This binder is a 78-residue minibinder built from helices, and its target is a cofilin-type actin-binding protein, a member of a family known for binding actin.

The target's sequence: MDIGIKVSDEVVQLWNELKIGKKYRWVIFTFSANLKEIIVEKKGEKDASYSSFLDELPPKDVRYAIYDYDFPMEDGTVRNKIVFVIWAPDVAPARRKMIITGSKVSLKNALPGVSVELQANDDADISEENMKTRCMKDVK

The starting binder: SEEERRRIEEERRRYEEMLERVRREFEEARRRGEVSEEEIFLYELLKERFEDSENPNYAEAFEFFRQFYDVLMAEANR

In silico complex, binder last:
């Protein structure tokens, strides 16, 4: 299902810069004020902490994000997953939750090769512990 | 097939009924000053997506207008 909000060229550009270019730790997407487009709101450099990402998520509104997550395995090797995040806290306005739900397919189609999806409705869902757990399950 | 045509026609009828319900509630809420600018943009987006289309997917249109109806009712229940 697709509500008809378009994915801006900048979103695709930043996706490629993160995925292929390895330029960013994370990118946050939002909707233009007139709802015509999904746009890039913010980006985190490769040295950005996980807590810096959490600080940029509005507690009462929705966002999409992509996060380039590195994590250690028990054998000491470091693995990487690119995570597509849907941040939709329960307290967000119903209109905002409708919009983010109705645009997910269009956005995912513009981000080929995403490996992990994380639906986050509260702080526990978006915690670094849960991010790591979700990524580790996908390794198998 | 004949069954598929009947289904599409029923979906069209349900969509048109839902659209009329949403239009009525939206215009009433707008007259009372009870819609946000974003809700106006969202309503216009749905109209452009589905009303202006020559052959819309009626089941999809119904579901989006039903969801928008729920948005309007959530505002009324605050």
């Amino acid at each position: 299902m697709d509500i008809g909000i378009k994915v801006s060229d900048e979103v695709v550009q930043l996706w490629n810069e993160l995925k292929i270019g390895k330029k960013y730790r994370w990118v946050i997407f939002t909707f233009s004020a007139n709802l015509k487009e999904i746009i890039v709101e913010k980006k985190g450099e490769k040295d950005a902490s996980y807590s810096s990402f959490l600080d940029e998520l509005p507690p009462k509104d929705v966002r999409y994000a992509i996060y380039d997550y590195d994590f250690p395995m028990e054998d000491g090797t470091v693995r990487n997953k690119i995570v597509f995040v849907i941040w939709a806290p329960d307290v967000a306005p119903a209109r905002r939750k409708m919009i983010i739900t109705g645009s997910k397919v269009s956005l995912k189609n513009a981000l080929p090769g995403v490996s992990v999806e994380l639906q986050a409705n509260d702080d526990a869902d978006i915690s670094e512990e849960n991010m790591k757990t979700r990524c580790m399950k996908d390794v198998k | 097939s004949e069954e598929e045509r009947r289904r599409i026609e029923e979906e069209r009828r349900r969509y048109e009924e839902m659209l009329e319900r949403v239009r009525r509630e939206f215009e009433e809420a707008r007259r009372r000053g009870e819609v946000s600018e974003e809700e106006i943009f969202l309503y216009e987006l749905l109209k452009e997506r589905f009303e202006d289309s020559e052959n819309p997917n009626y089941a999809e249109a119904f579901e989006f207008f039903r969801q928008f109806y729920d948005v309007l009712m959530a505002e009324a229940n605050r």

The site on the target has two parts. One is a run of loops: Met1 to Ile5, mostly greasy, and Ala33 to Lys36. The other is a stretch of helix from Ala94 to Gly102, where Arg95 and Arg96 bring positive charge and Met98 and Ile99 offer greasy surface. The binder meets it with its second and third helices. In the starting model, binder Glu38 pairs with the target's arginines, binder Phe41, Leu42, Leu45 and Leu46 cover greasy patches, and binder Glu60 and Phe64 sit over the target's first residues.

Every structure and every verdict here comes from computation, with no experiment behind it. Each round tries one or two swaps on the incumbent, the best design so far.

Round 1: Glu60 to Asn with Phe68 to Leu

With Glu60 to Asn and Phe68 to Leu in place, predicted binding is far weaker than for the incumbent, which stays as it is. Both residues are on the binder's helix 3. Glu60 rests against the target's Met1 and hydrogen-bonds to the backbone of Asp2, while Phe68 covers the target's Met98. The model finds no reliable arrangement for the variant, so its new contacts can't be read. Leu has no aromatic ring to lay on Met98, which may be part of the problem, but the two swaps can't be separated here.

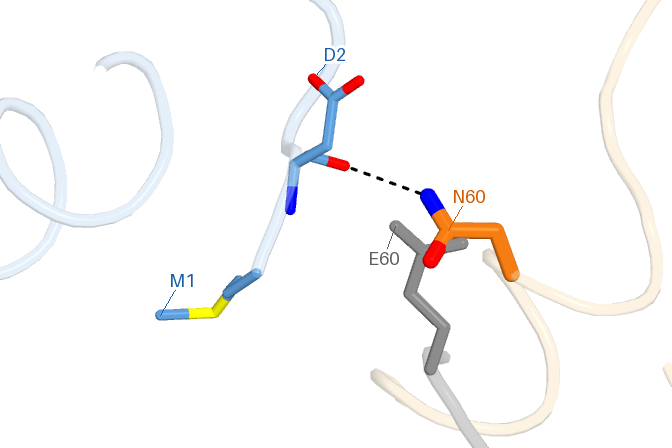
Glu60 to Asn on the binder, with the old side chain in gray, the new one in orange, and the target's Met1 and Asp2 in blue. Only one of the repeated predictions is pictured each time, with dashes for its possible hydrogen bonds; the text counts only contacts that most of the models share.

Round 2: Leu42 to Met with Leu45 to Thr

Scored Leu42 to Met together with Leu45 to Thr. Predicted verdict: a large loss, and the incumbent stays. On the binder's helix 2, Leu42 lies against the target's Ile99, and Leu45 against the target's Ile3 and Ile5. Thr is smaller and more polar than Leu, so it probably covers those two isoleucines less well. How much Met42 adds to the damage is unclear, as the variant has no dependable pose.

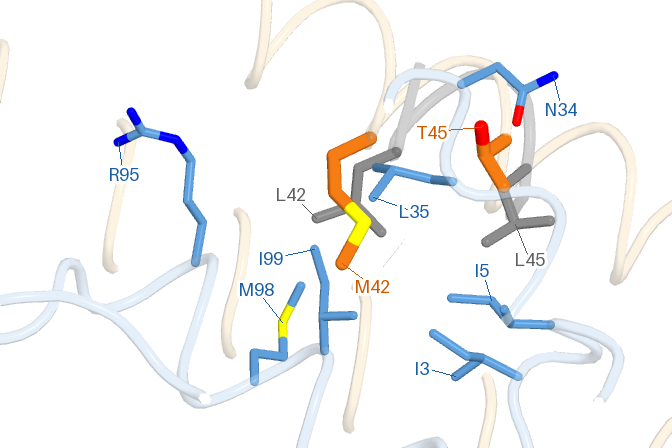
Leu42 to Met and Leu45 to Thr on the binder, near the target's Ile3, Ile5, Asn34, Leu35, Arg95, Met98 and Ile99.

Round 3: Glu39 to Arg

Here's what Glu39 to Arg does to this binder: it lowers predicted affinity by a wide margin, so the swap is dropped. Glu39, on helix 2, only grazes the target's Arg95. Arg39 would put a second positive charge close to that arginine, and repulsion between the two is a likely reason for the drop. The model settles on no trustworthy pose that would show it directly.

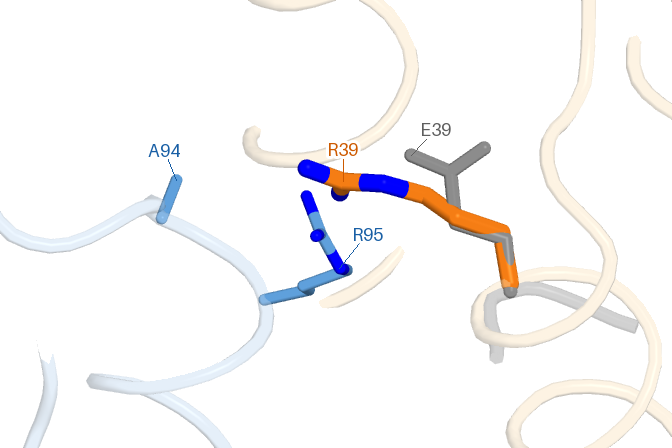
Glu39 to Arg on the binder, laid onto the earlier pose, with the target's Ala94 and Arg95.

Round 4: Val71 to Arg with Ala74 to Lys

With Val71 to Arg and Ala74 to Lys in place, binding to the target is predicted to be far weaker than for the incumbent, which holds. Val71, on helix 3, nestles against the target's Ala94 and Arg95; Ala74, one turn further on, has no steady contact. The pair adds two positive charges near a target surface that already carries Arg95 and Arg96, which probably works against binding. The pose is too uncertain to say which swap matters more.

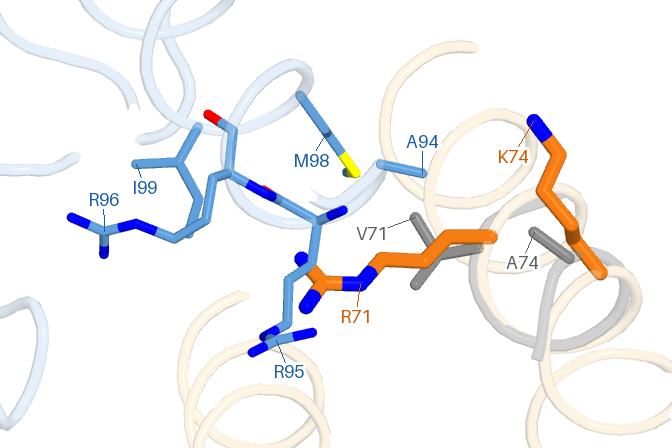
Val71 to Arg and Ala74 to Lys on the binder, laid onto the earlier pose, with the target's Ala94, Arg95, Arg96, Met98 and Ile99.

Round 5: Glu60 to Ala

Scored Glu60 to Ala. Predicted verdict: a gain, and the swap is carried forward. Ala60 gives up the hydrogen bond to the backbone of the target's Asp2 and keeps only a light touch on Met1. The whole pose shifts too: binder Glu39 now forms a salt bridge with the target's Arg95, Leu45 reaches the target's Asn34 and Leu35, and Glu38 loses its hold on the arginines. A small, uncharged side chain may simply suit the space beside Met1 better, though the contacts alone don't prove it.

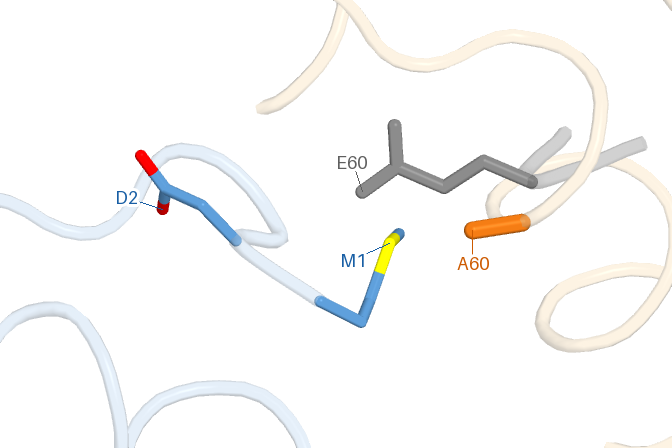
Glu60 to Ala on the binder, beside the target's Met1 and Asp2.

Round 6: Glu39 to Ile with Phe64 to Tyr

Here's what Glu39 to Ile and Phe64 to Tyr do to this binder: together they raise predicted affinity, and both are kept. Ile39 trades the salt bridge with the target's Arg95 for packing against the same residue. Tyr64, on helix 3, keeps an aromatic ring on the target's Ile3, adds contact with Asp2 and Gly102, and hydrogen-bonds to the backbone of Met1 and Ile3. The pose shifts again, and binder Glu38 regains its salt bridge with Arg95, while Leu45 and Leu46 lose some contact with the 33 to 36 loop. Tyr's hydroxyl makes those new hydrogen bonds possible, a plausible source of the gain, but the swaps came as a pair and share the credit.

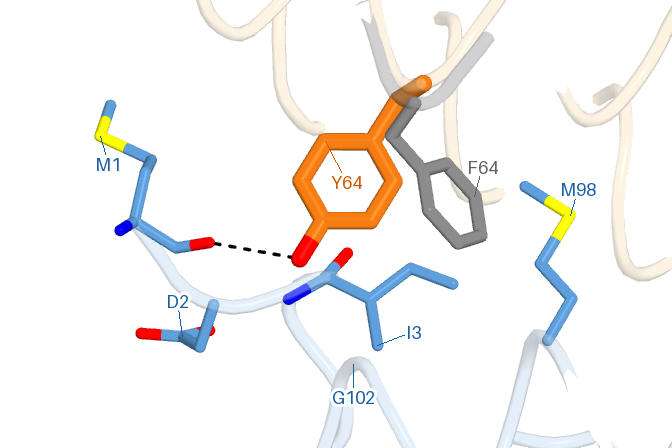
Phe64 to Tyr on the binder, with the target's Met1, Asp2, Ile3, Met98 and Gly102.

Round 7: Ala60 to His with Gln67 to Leu

With Ala60 to His and Gln67 to Leu in place, predicted binding is weaker than for the incumbent, and neither swap is kept. Both new side chains, on helix 3, hold the old contacts: His60 on the target's Met1, Leu67 on its Met98. What goes missing is nearby, where binder Arg49 and Asn57 no longer touch Met1. The bulkier His may crowd them out, though the pairing leaves that open.

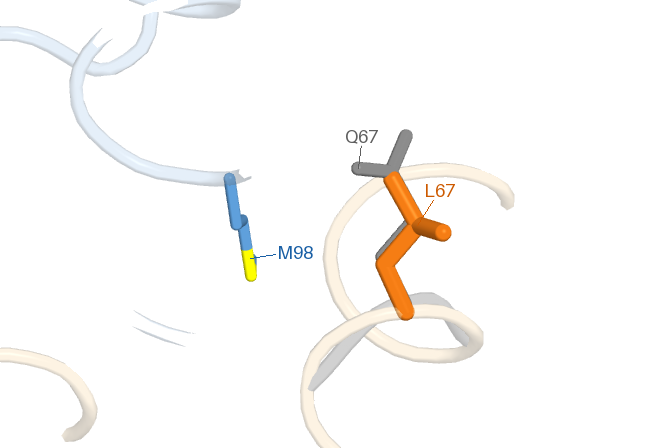
Gln67 to Leu on the binder, over the target's Met98.

Round 8: Leu46 to Glu with Glu48 to Gln

Scored Leu46 to Glu plus Glu48 to Gln. Predicted verdict: a large loss, and the incumbent stands. On helix 2, Leu46 covers the target's Ile3, and Glu48 only brushes its Lys36. Glu46 sets a charge where a greasy side chain met a greasy residue, a poor match and a likely contributor. With no clear pose for the variant, the share owed to Gln48 is unknown.

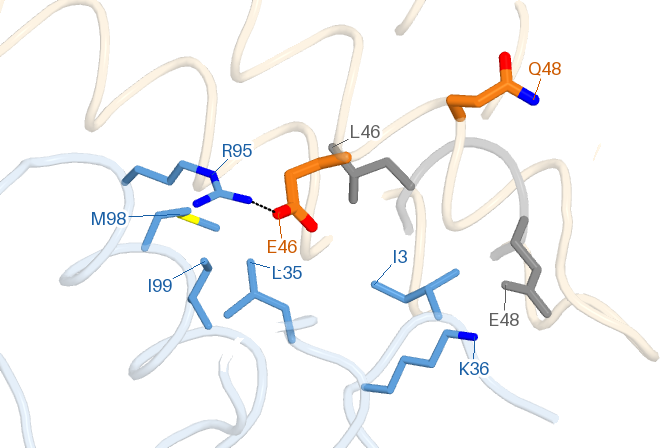
Leu46 to Glu and Glu48 to Gln on the binder, near the target's Ile3, Leu35, Lys36, Arg95, Met98 and Ile99.

Round 9: Leu42 to Phe with Arg49 to Leu

Here's what Leu42 to Phe and Arg49 to Leu do to this binder: they lower predicted affinity sharply, and both are set aside. Leu42 sits on the target's Ile99. Arg49, at the other end of helix 2, does several jobs: it packs on the target's Met1 and Ile3, forms a salt bridge with Asp2 and hydrogen-bonds to Asp2's backbone. Leu49 can't make that salt bridge, which probably hurts, but Phe42 changes at the same time and the model offers no firm pose.

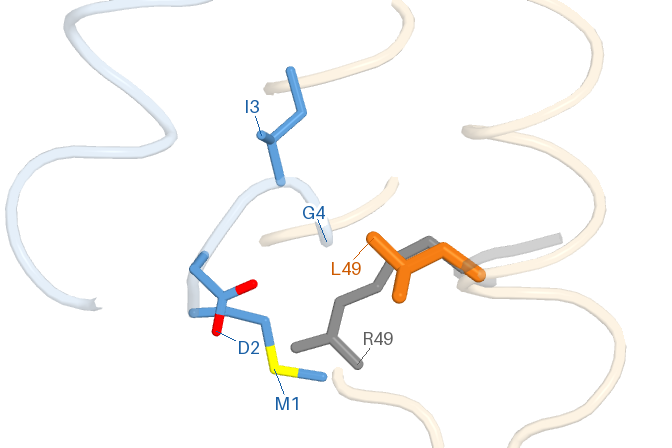
Arg49 to Leu on the binder, laid onto the earlier pose, with the target's Met1, Asp2, Ile3 and Gly4.

Round 10: Arg49 to Ala

With Arg49 to Ala in place, binding is predicted to be far weaker than for the incumbent, which remains. This time the position is tested alone. Ala49 just grazes the target's Ile3; the salt bridge and hydrogen bond to Asp2 are gone, and binder Asn57 and Ala60 lose their contact with Met1. Ala is too short and has no charge to pair with Asp2, which fits the size of the drop.

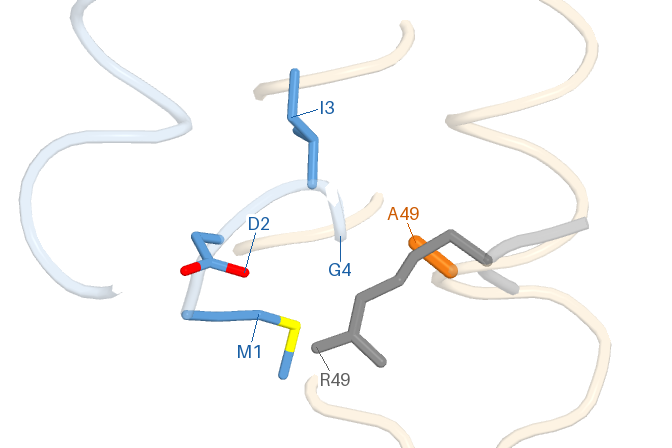
Arg49 to Ala on the binder, with the target's Met1, Asp2, Ile3 and Gly4.

Round 11: Leu45 to Met with Val71 to Met

Scored Leu45 to Met and Val71 to Met. Predicted verdict: a large loss, with no change to the incumbent. Leu45 packs on the target's Ile3 and Ile5, and Val71 on its Ala94 and Arg95. Met is greasy as well, so lost greasiness doesn't explain this. Its longer, more flexible chain may fit less neatly, but without a settled pose neither swap can be singled out.

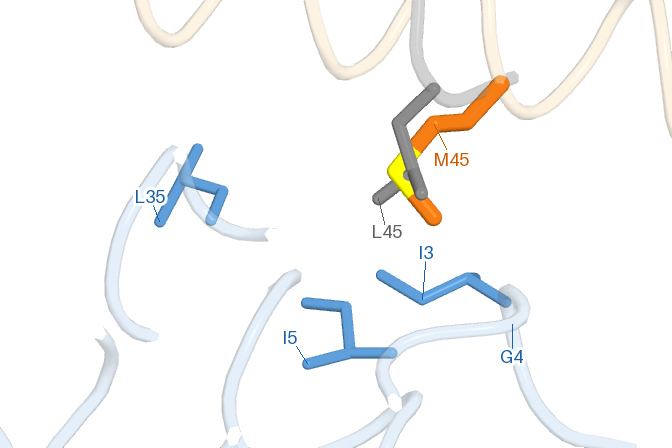
Leu45 to Met on the binder, near the target's Ile3, Gly4, Ile5 and Leu35.

Round 12: Val71 to Leu

Here's what Val71 to Leu does to this binder: it leaves predicted affinity about the same. With no gain to bank, the incumbent keeps Val71. Leu71 rests on the target's Ala94 and Arg95 just as Val71 does. Both are compact and greasy, which is probably why the exchange costs so little.

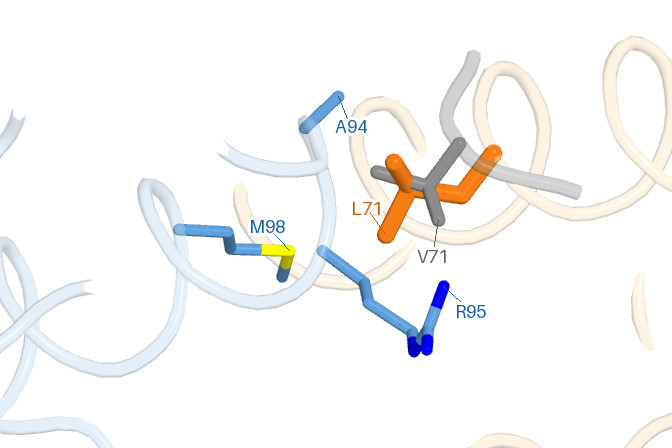
Val71 to Leu on the binder, with the target's Ala94, Arg95 and Met98.

Round 13: Phe41 to Tyr with Phe68 to Tyr

With Phe41 to Tyr and Phe68 to Tyr in place, predicted binding is far weaker than for the incumbent, and both swaps are dropped. Phe41, on helix 2, packs on the target's Ala33, Asn34 and Leu35; Phe68, on helix 3, now only skims Met98. Each swap keeps the ring and adds a polar hydroxyl, which may be unwelcome in one spot or both. The variant's pose is too doubtful to tell which.

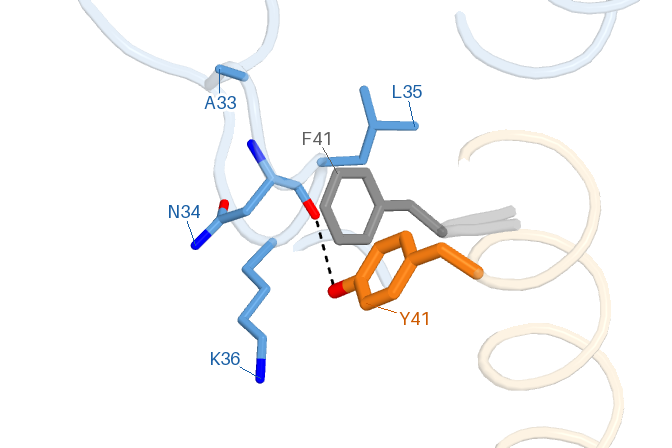
Phe41 to Tyr on the binder, near the target's Ala33, Asn34, Leu35 and Lys36.

Round 14: Glu38 to Asp with Ile39 to Val

Scored Glu38 to Asp alongside Ile39 to Val. Predicted verdict: a large loss, so the incumbent stays put. Asp38 still forms a salt bridge with the target's Arg95 but loses the one with Arg96 and the packing on Leu35. Val39 merely grazes Arg95, where Ile39 packed on it. Both new side chains are one carbon shorter, so reduced reach is a reasonable explanation, shared between them.

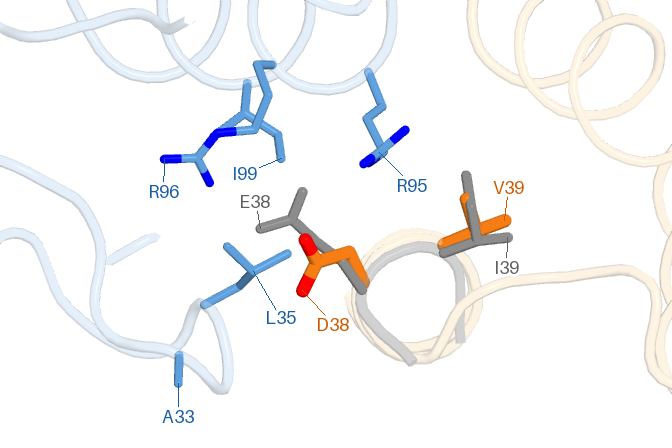
Glu38 to Asp and Ile39 to Val on the binder, with the target's Ala33, Leu35, Arg95, Arg96 and Ile99.

Round 15: Phe68 to Ala

Here's what Phe68 to Ala does to this binder: it lowers predicted affinity by a large amount, and Phe68 stays. That is striking for a residue that scarcely meets the target's Met98. The contacts don't explain it. Phe68 may matter inside the binder itself, but that is a guess, since the variant yields no reliable pose.

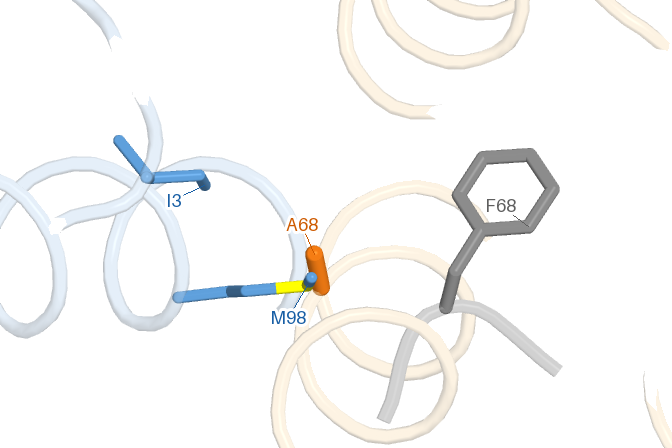
Phe68 to Ala on the binder, laid onto the earlier pose, with the target's Ile3 and Met98.

Round 16: Tyr64 to Glu

With Tyr64 to Glu in place, binding is predicted to be far weaker than for the incumbent, which keeps its Tyr. Tyr64 packs on the target's Asp2, Ile3 and Gly102 and hydrogen-bonds to the backbone of Met1 and Ile3. Glu64 loses the ring and brings a negative charge close to the target's own negative Asp2, a likely source of trouble, though no clear pose confirms it.

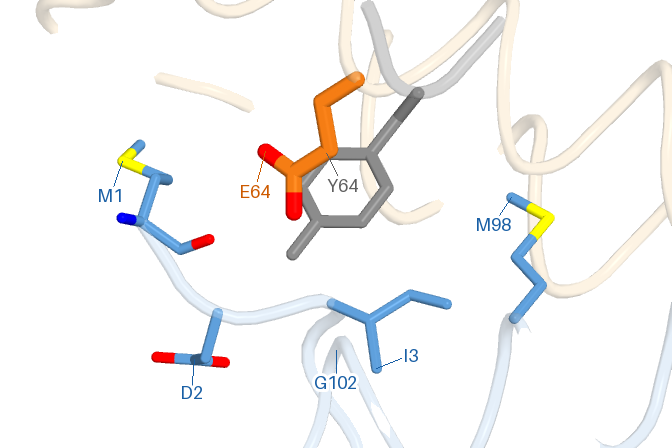
Tyr64 to Glu on the binder, laid onto the earlier pose, with the target's Met1, Asp2, Ile3, Met98 and Gly102.

Round 17: Glu38 to Gln

Scored Glu38 to Gln. Predicted verdict: a loss, and Glu38 remains. Gln38 is nearly the same size but uncharged. It keeps a hydrogen bond to the target's Arg95, while the salt bridges with Arg95 and Arg96 and the packing on Leu35 and Arg95 disappear. Losing the negative charge opposite two arginines is the likely cost.

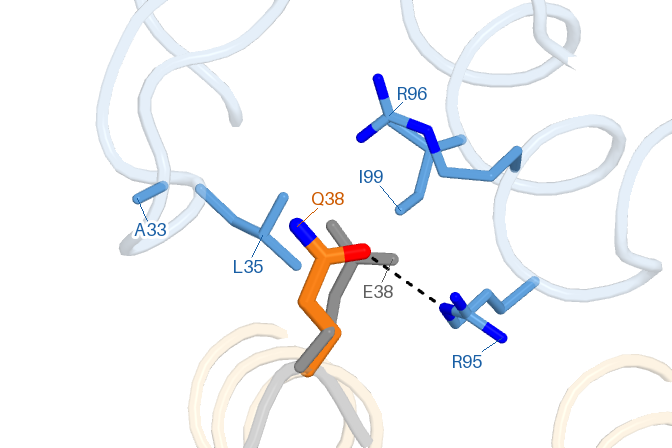
Glu38 to Gln on the binder, with the target's Ala33, Leu35, Arg95, Arg96 and Ile99.

Round 18: Leu45 to Phe

Here's what Leu45 to Phe does to this binder: it lowers predicted affinity heavily, so the incumbent is unchanged. Leu45 packs on the target's Ile3 and Ile5. Phe is greasy too, but larger and rigid, and it may not fit in the space Leu fills. The model gives no dependable pose to check that against.

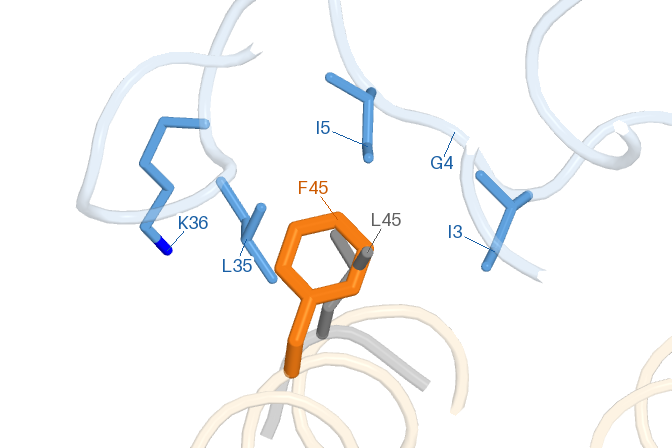
Leu45 to Phe on the binder, near the target's Ile3, Gly4, Ile5, Leu35 and Lys36.

Where the rounds end

The best design overall is the one from round 6, carrying Glu39 to Ile, Glu60 to Ala and Phe64 to Tyr. It is predicted to bind far better than the starting binder.

The final binder: SEEERRRIEEERRRYEEMLERVRREFEEARRRGEVSEEIIFLYELLKERFEDSENPNYAAAFEYFRQFYDVLMAEANR

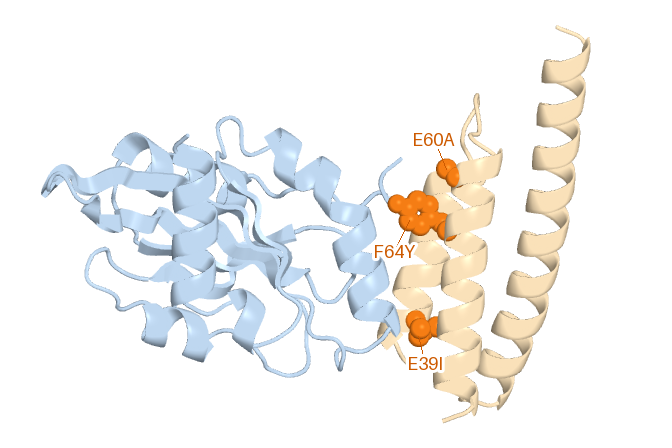
The whole final complex, with the target in pale blue, the binder in pale orange, and the side chains that differ from the start as orange spheres.

What this target wants from a binder

The predictions favor a binder that treats the site as three neighborhoods. Around the target's Met1, Asp2 and Ile3, they favor Arg at binder position 49, where Ala alone costs a great deal, and an aromatic side chain at 64. Tyr came in with Ile39, so its edge over Phe isn't isolated, but Glu there is heavily penalized. Position 60 does best with small Ala; Asn and His both appear in losing pairs.

Around the target's Arg95 and Arg96, they favor a full-length negative side chain at binder position 38: Gln loses the charge, and Asp, tested with a second swap, also fares badly. Next door at 39, Ile looks good and Arg looks bad. Position 71 accepts Val or Leu equally.

Across the greasy middle, they favor Leu at 45, since Phe alone is costly and Thr and Met both sit in losing pairs. Leu42, Leu46 and Phe41 are also best left alone, though their swaps were only tried in company. Phe68 deserves to stay despite its faint contact with the target. Above all, avoid extra positive charge near the target's arginines, and be wary of placing charge against its greasy residues.